The target was a flavin reductase family protein from Burkholderiales.

Target sequence: MMAPTTVLEYKHENASAQDVAQQIEQQIAQQVAQQIDPQLRTRFVEAMGLNATSVNVITTAGKSGRFGLTVSAFNSVSADPPTLLVCINRRSPACGAILRNEKFAVNILNRAQRHISDTFAGRPTCGEAFDFSCCEWADGITGIPVIKDAVASFECQVEAVHDIGSHTVFIGRAVAVEKSDQQPLMYSRRGYSHLSP

Starting nanobody, numbered sequentially along the chain: QVQLVESGGGLVQAGGSLRLSCAASRSVSGIFLMGWYRQAPGKQRELVADITRGGNTYYADSVKGRFTIARDNAKNTAYLQMNSLKPEDTAVYYCNAVRGTGKIETLWGQGTQVTVSS

All structures and effects on binding described here were computed, so they are plausible estimates and not measurements.

## Variant 1: G54M

G54M ranked lower than the starting design and was dropped. Gly54, in the binder's CDR2, had made no steady contact with the target. With methionine there, the nanobody could not be placed reliably. The long side chain may have needed more room than the neighboring target loop allowed.

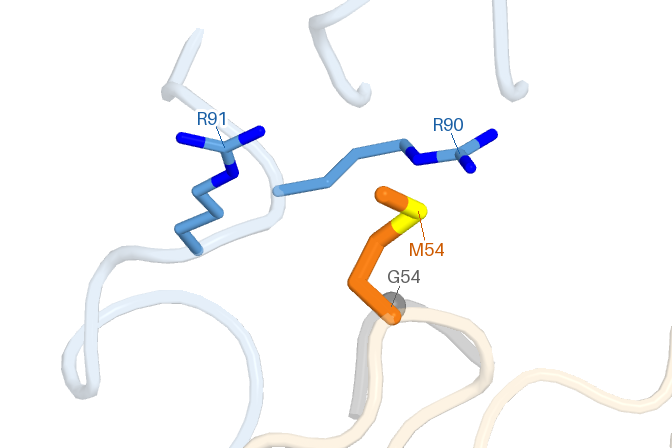
G54M laid onto the earlier pose near Arg90 and Arg91, with the old side chain gray, the new one orange and target residues blue. Throughout, dashed lines are the polar contacts of just the one model drawn; the text follows the consensus of the predictions, so the two can differ.

## Variant 2: K103W

With K103W in CDR3, computed binding went down. Lys103 had only grazed the target's Glu159, whereas tryptophan rested against it. The added contact probably did not repay the loss of a positive charge near an acidic residue, and the starting design was retained.

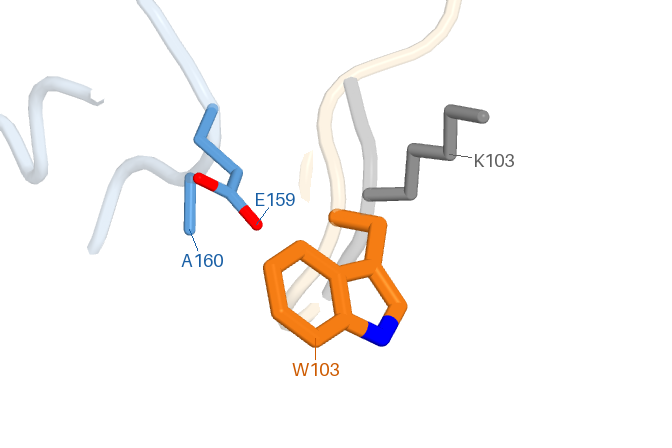
K103W beside target residues Glu159 and Ala160.

## Variant 3: R53S

R53S improved the modelled interface and became the best design so far. In CDR2, Arg53 had lain against the target's Asp163 and formed a salt bridge with it. Serine hydrogen-bonded to Asp163 instead and made a backbone hydrogen bond with the target's Arg90.

The pose also shifted, bringing the binder's Ile104 against target residues Glu102, Ala160 and Val161. The gain may therefore have come from the new seating of the nanobody as much as from serine itself.

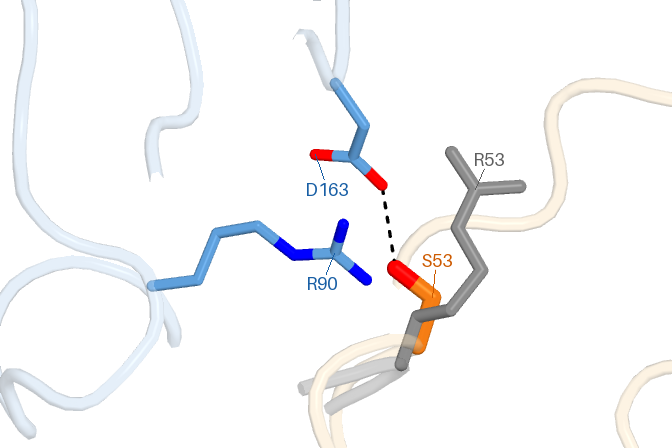
R53S with target residues Arg90 and Asp163.

## Variant 4: L33Y

The L33Y variant was predicted to bind far worse than the best design so far. Leu33, in CDR1, had been nestled against Leu99 and Arg100 on a target helix. Tyrosine left no dependable pose, suggesting that its large, rigid ring could not fit the space leucine filled.

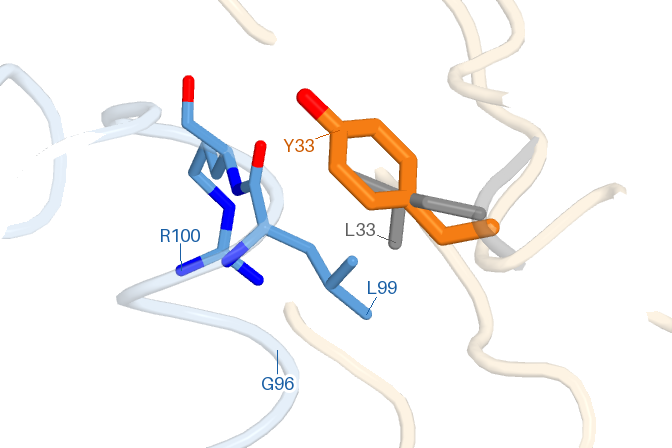
L33Y laid onto the earlier pose beside target residues Gly96, Leu99 and Arg100.

## Variant 5: Y58T

Computed binding fell with Y58T, and tyrosine was kept. This CDR2 residue had spanned the target's Ser64 and Arg100. Threonine touched Arg100 and hydrogen-bonded to it, but no longer reached Ser64. The binder's Leu33 also came away from Arg100, and its Ile104 from Glu102. A new hydrogen bond apparently could not replace the ring's broad surface.

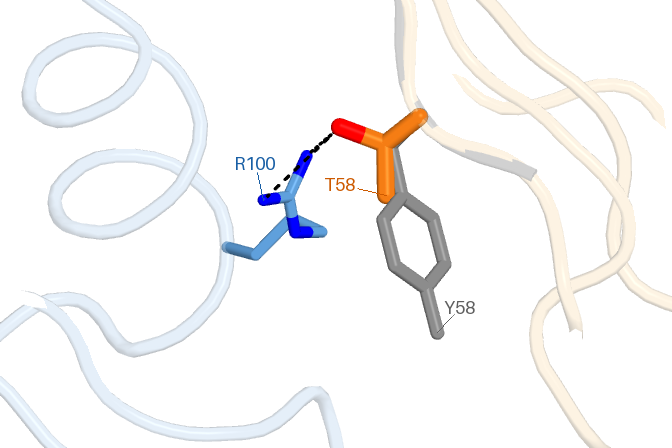
Y58T beside the target's Arg100, with the old binder laid onto the new pose.

## Variant 6: F32L + D50W

F32L + D50W ranked far lower and was discarded. Phe32, in CDR1, had covered the target's Leu99, Val161, His162 and Asp163, linking the helix to a strand. Asp50, in CDR2, had formed a salt bridge with the target's Arg100. The variant had no trustworthy pose. Shrinking the hydrophobic contact or replacing the charge with a bulky ring could each have been responsible.

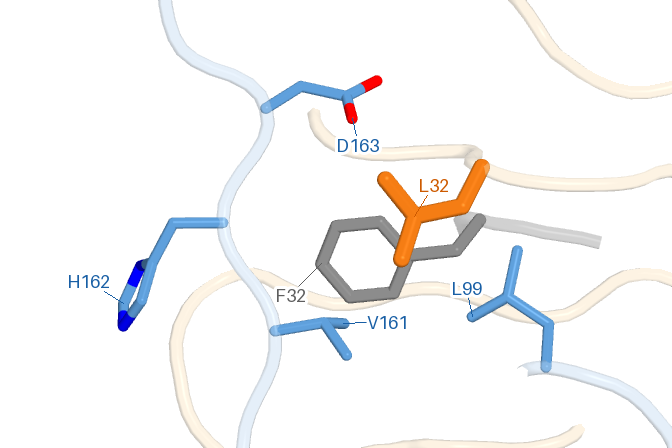
F32L with target residues Leu99, Val161, His162 and Asp163.

## Variant 7: I104Y

The modelled interface deteriorated sharply with I104Y. In CDR3, Ile104 had fitted against the target's Glu102, Val158, Ala160 and Val161, with a backbone-to-backbone hydrogen bond to Glu159. Tyrosine kept most of this and added a hydrogen bond to the backbone of the target's Leu99. However, it lost Ala160, and the binder's Leu33 lost Arg100. The longer side chain probably disturbed a close fit, so isoleucine stayed.

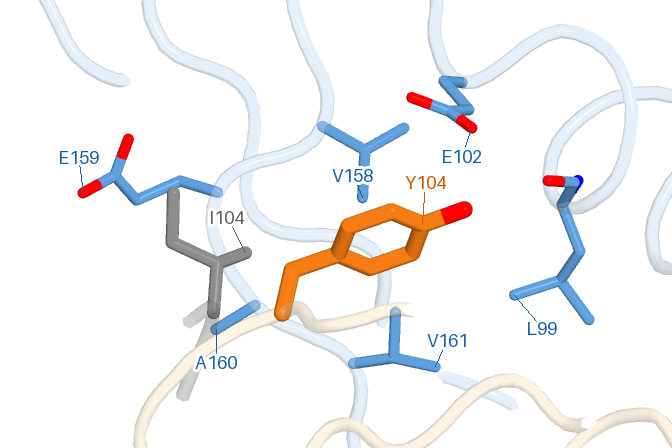
I104Y among target residues Leu99, Glu102, Val158, Glu159, Ala160 and Val161.

## Variant 8: L33V

L33V sent computed binding far down. Leucine's contacts with the target's Leu99 and Arg100 gave way to an uncertain pose. Valine is also hydrophobic, but it is shorter and branches closer to the backbone. Since both a larger and a smaller residue had fared badly, this position seemed to depend on leucine's particular size and shape.

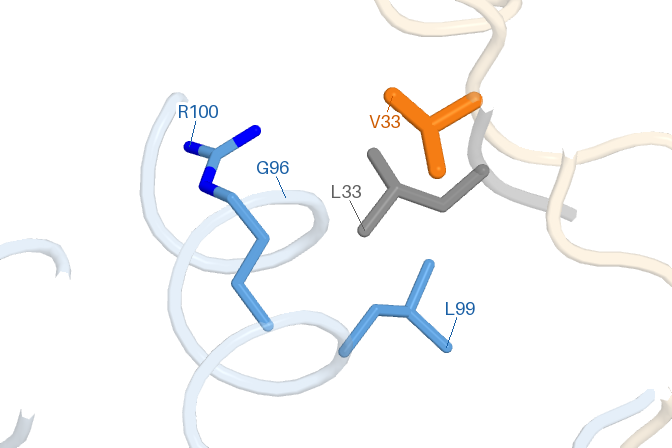
L33V beside target residues Gly96, Leu99 and Arg100.

## Variant 9: Y58I

Y58I was predicted to bind much worse and was set aside. Isoleucine retained tyrosine's contact with the target's Arg100 but not with Ser64. The binder's framework residue Leu47 lost Arg100, Ile104 lost its backbone hydrogen bond to the target's Glu159, and Thr106 lost its hydrogen bond to the target's Glu102. As with threonine, a branched side chain seemed a poor substitute for a flat ring, with effects reaching into CDR3.

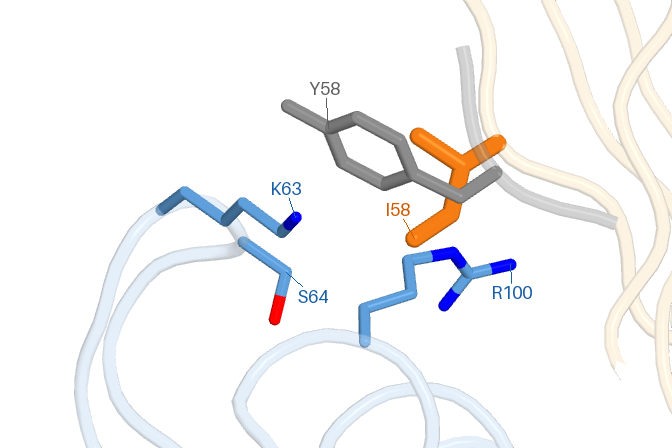
Y58I near target residues Lys63, Ser64 and Arg100.

## Variant 10: G100H + G102R

G100H + G102R ranked far below the best design so far. Both CDR3 glycines had skimmed the target strand, Gly100 at Val161 and Gly102 along Glu159, Ala160 and Val161. No reliable complex emerged after the change. Glycine permits tight turns and close approach, so added side chains may have distorted the loop or crowded the strand, though neither mutation was tested alone.

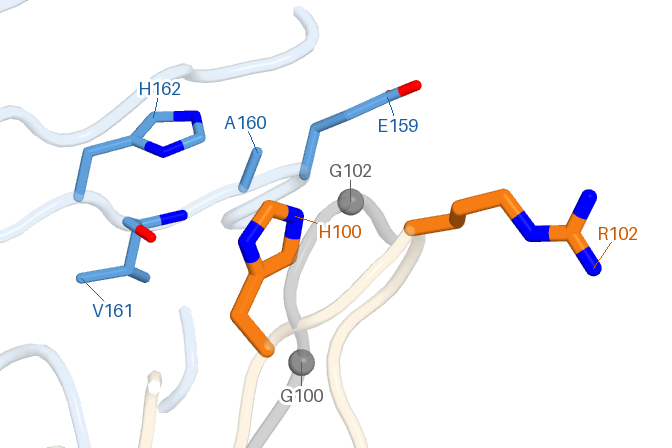
G100H + G102R along the target strand from Glu159 to His162.

## Variant 11: G54A

G54A raised computed binding and was carried forward alongside R53S. The binder's Gly54 had by then been in faint contact with the target's Arg90. Alanine settled against Arg90 and made a backbone hydrogen bond with the target's Arg91, while the binder's Tyr37 gained contact with the target's Lys63. A methyl group plausibly filled a gap too small for methionine, although methionine had been tried before the pose shifted.

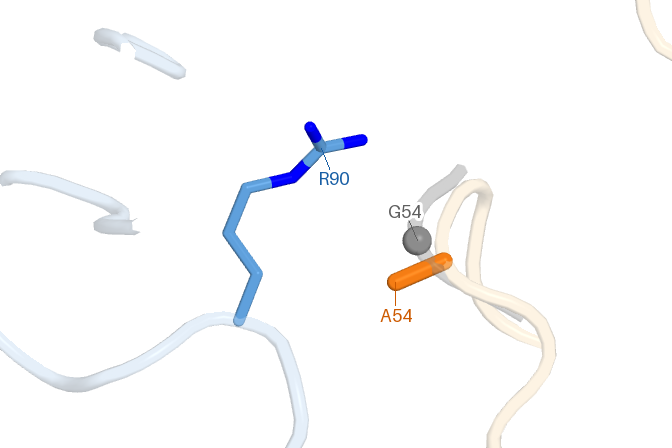
G54A beside the target's Arg90.

## Variant 12: K103H

The K103H variant ranked lower, so lysine remained. Lys103 had brushed the target's Glu159 and Ala160, and histidine brushed only Glu159. The binder's Phe32 gained contact with the target's His162, while Ile104 lost Ala160. These small changes did not clearly explain the result. Histidine is mostly uncharged, however, so both it and tryptophan may have forfeited a loose attraction to Glu159.

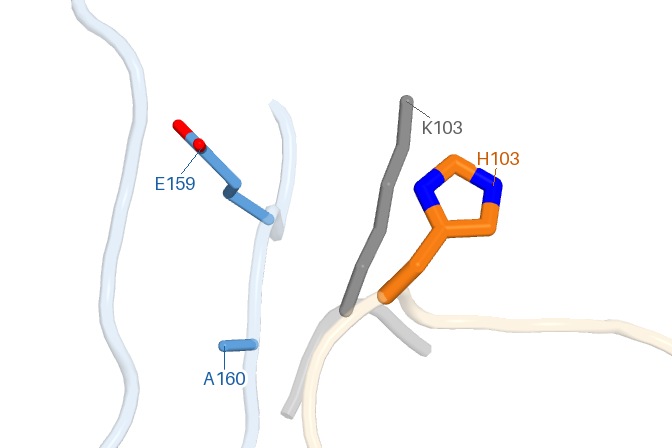
K103H beside target residues Glu159 and Ala160.

## Variant 13: S53D + I104S

With S53D + I104S, the modelled interface deteriorated severely. The binder's Ser53 had hydrogen-bonded to the target's Asp163, and Ile104 had lain against Val158, Ala160 and Val161 while pairing with the Glu159 backbone. The variant's placement was unreliable. Aspartate could have repelled Asp163, and serine removed hydrophobic bulk from the strand contact, but the two effects could not be separated. Neither mutation was kept.

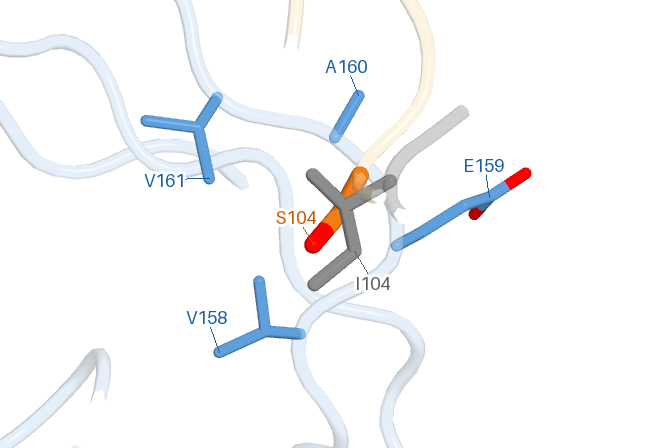
I104S against the target strand from Val158 to Val161.

## Variant 14: T106R

T106R was predicted to bind better and joined the best design so far. Thr106, in CDR3, had hydrogen-bonded to the target's Glu102. Arginine lay along Glu102, formed a salt bridge with it, and hydrogen-bonded to the backbone of the target's Leu99 and Arg100. Its length and positive charge probably suited this spot, where an acidic side chain sat beside backbone carbonyls at the end of a helix.

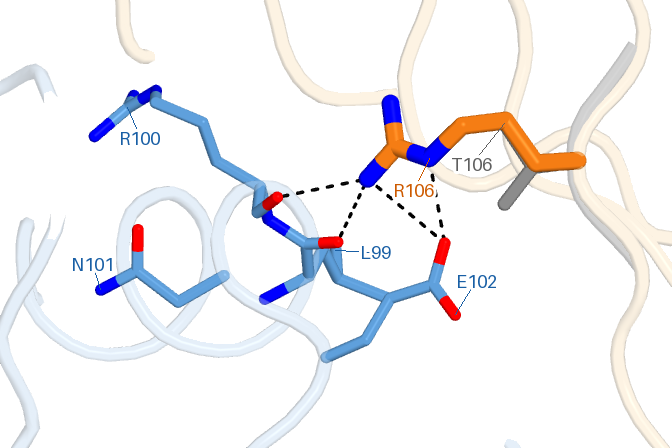
T106R with target residues Leu99, Arg100, Asn101 and Glu102.

## Variant 15: Y58H

Y58H left computed binding about the same and was not adopted. Like tyrosine, histidine rested on the target's Arg100. It engaged the target's Ser64 through a hydrogen bond to its backbone, and the binder's Leu47 also gained contact with Ser64. Set beside threonine and isoleucine, this suggested that the position needed a flat ring able to reach both target residues.

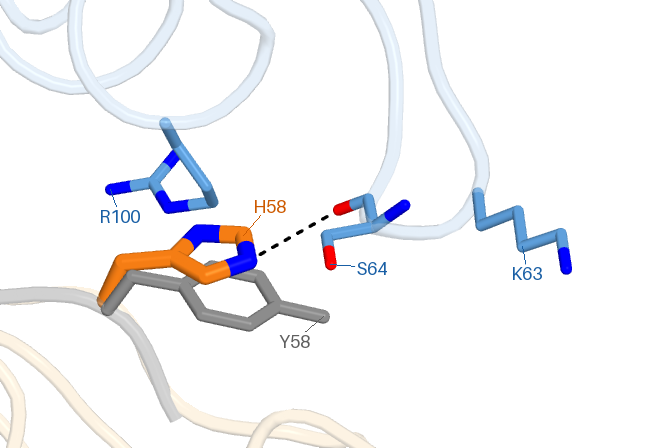
Y58H near target residues Lys63, Ser64 and Arg100.

## Variant 16: V28S + N56V

V28S + N56V ranked higher, and both mutations were carried forward. Position 28, in CDR1, had no steady target contact as either valine or serine. In CDR2, Asn56 had touched the target's Arg91 and hydrogen-bonded to its backbone, while valine kept only the side-by-side contact. Valine may have suited the nonpolar stem of Arg91, but the contacts offered no clear explanation, and neither mutation could be credited alone.

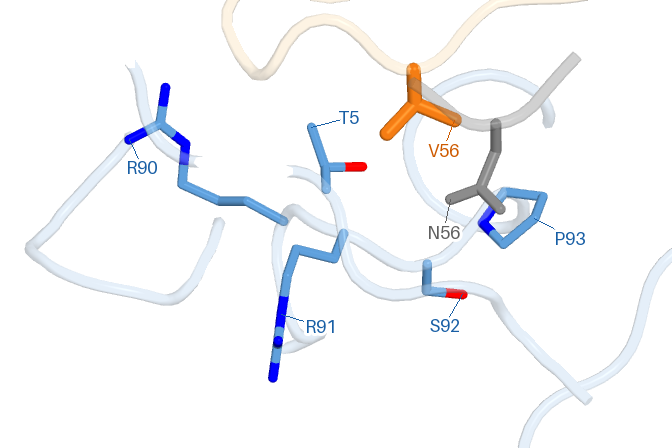
N56V beside target residues Arg90, Arg91, Ser92 and Pro93.

## Variant 17: S53K

The modelled interface was about as good with S53K as without it, so serine stayed. Ser53 had hydrogen-bonded to the target's Arg90 and Asp163, whereas lysine formed a salt bridge with Asp163. The binder's Phe32 gained the target's His162, but Ile104 lost Glu102 and Ala160, and these changes apparently balanced. Lysine's showing suggested that length and positive charge alone did not explain why serine had outranked arginine.

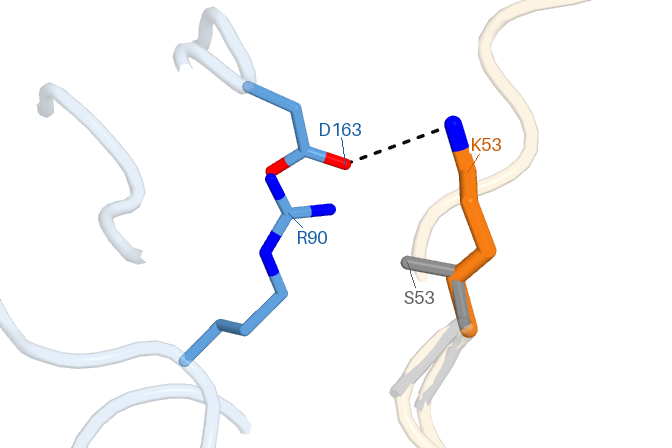
S53K with target residues Arg90 and Asp163.

## What the predictions favored

The best design overall carried V28S + R53S + G54A + N56V + T106R. It ranked far higher than the starting nanobody, and its interface was predicted with confidence.

Final sequence: QVQLVESGGGLVQAGGSLRLSCAASRSSSGIFLMGWYRQAPGKQRELVADITSAGVTYYADSVKGRFTIARDNAKNTAYLQMNSLKPEDTAVYYCNAVRGTGKIERLWGQGTQVTVSS

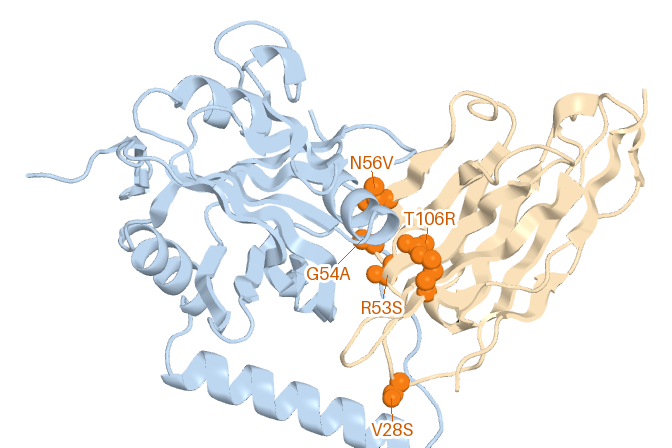
The final complex, with the target pale blue, the binder pale orange and the side chains that differ from the start as orange spheres.

The predictions favored closely fitted hydrophobic side chains over the target's helix and strand. The binder's Phe32 joined Leu99 to Val161 and Asp163, Leu33 met Leu99 and Arg100, and Ile104 covered Val158, Ala160 and Val161 while bonding to the Glu159 backbone. The target's Arg100 was further held by a salt bridge from Asp50, by framework Leu47, and by a ring at position 58, either tyrosine or histidine, that also reached Ser64.

Around this core, the favored binder had arginine at 106 for the target's Glu102 and helix backbone, and lysine at 103 near Glu159. Serine or lysine at 53 served as a partner for Asp163, and a small alanine at 54 fitted against Arg90. Valine at 56 lay on Arg91, though it was tested only together with V28S.

The changes to avoid were tyrosine or valine at 33, tyrosine at 104, threonine or isoleucine at 58, methionine at 54, and tryptophan or histidine at 103. On the less specific evidence of paired mutations, the predictions also favored keeping Phe32, Asp50 and the CDR3 glycines at 100 and 102, and avoiding aspartate at 53 together with serine at 104.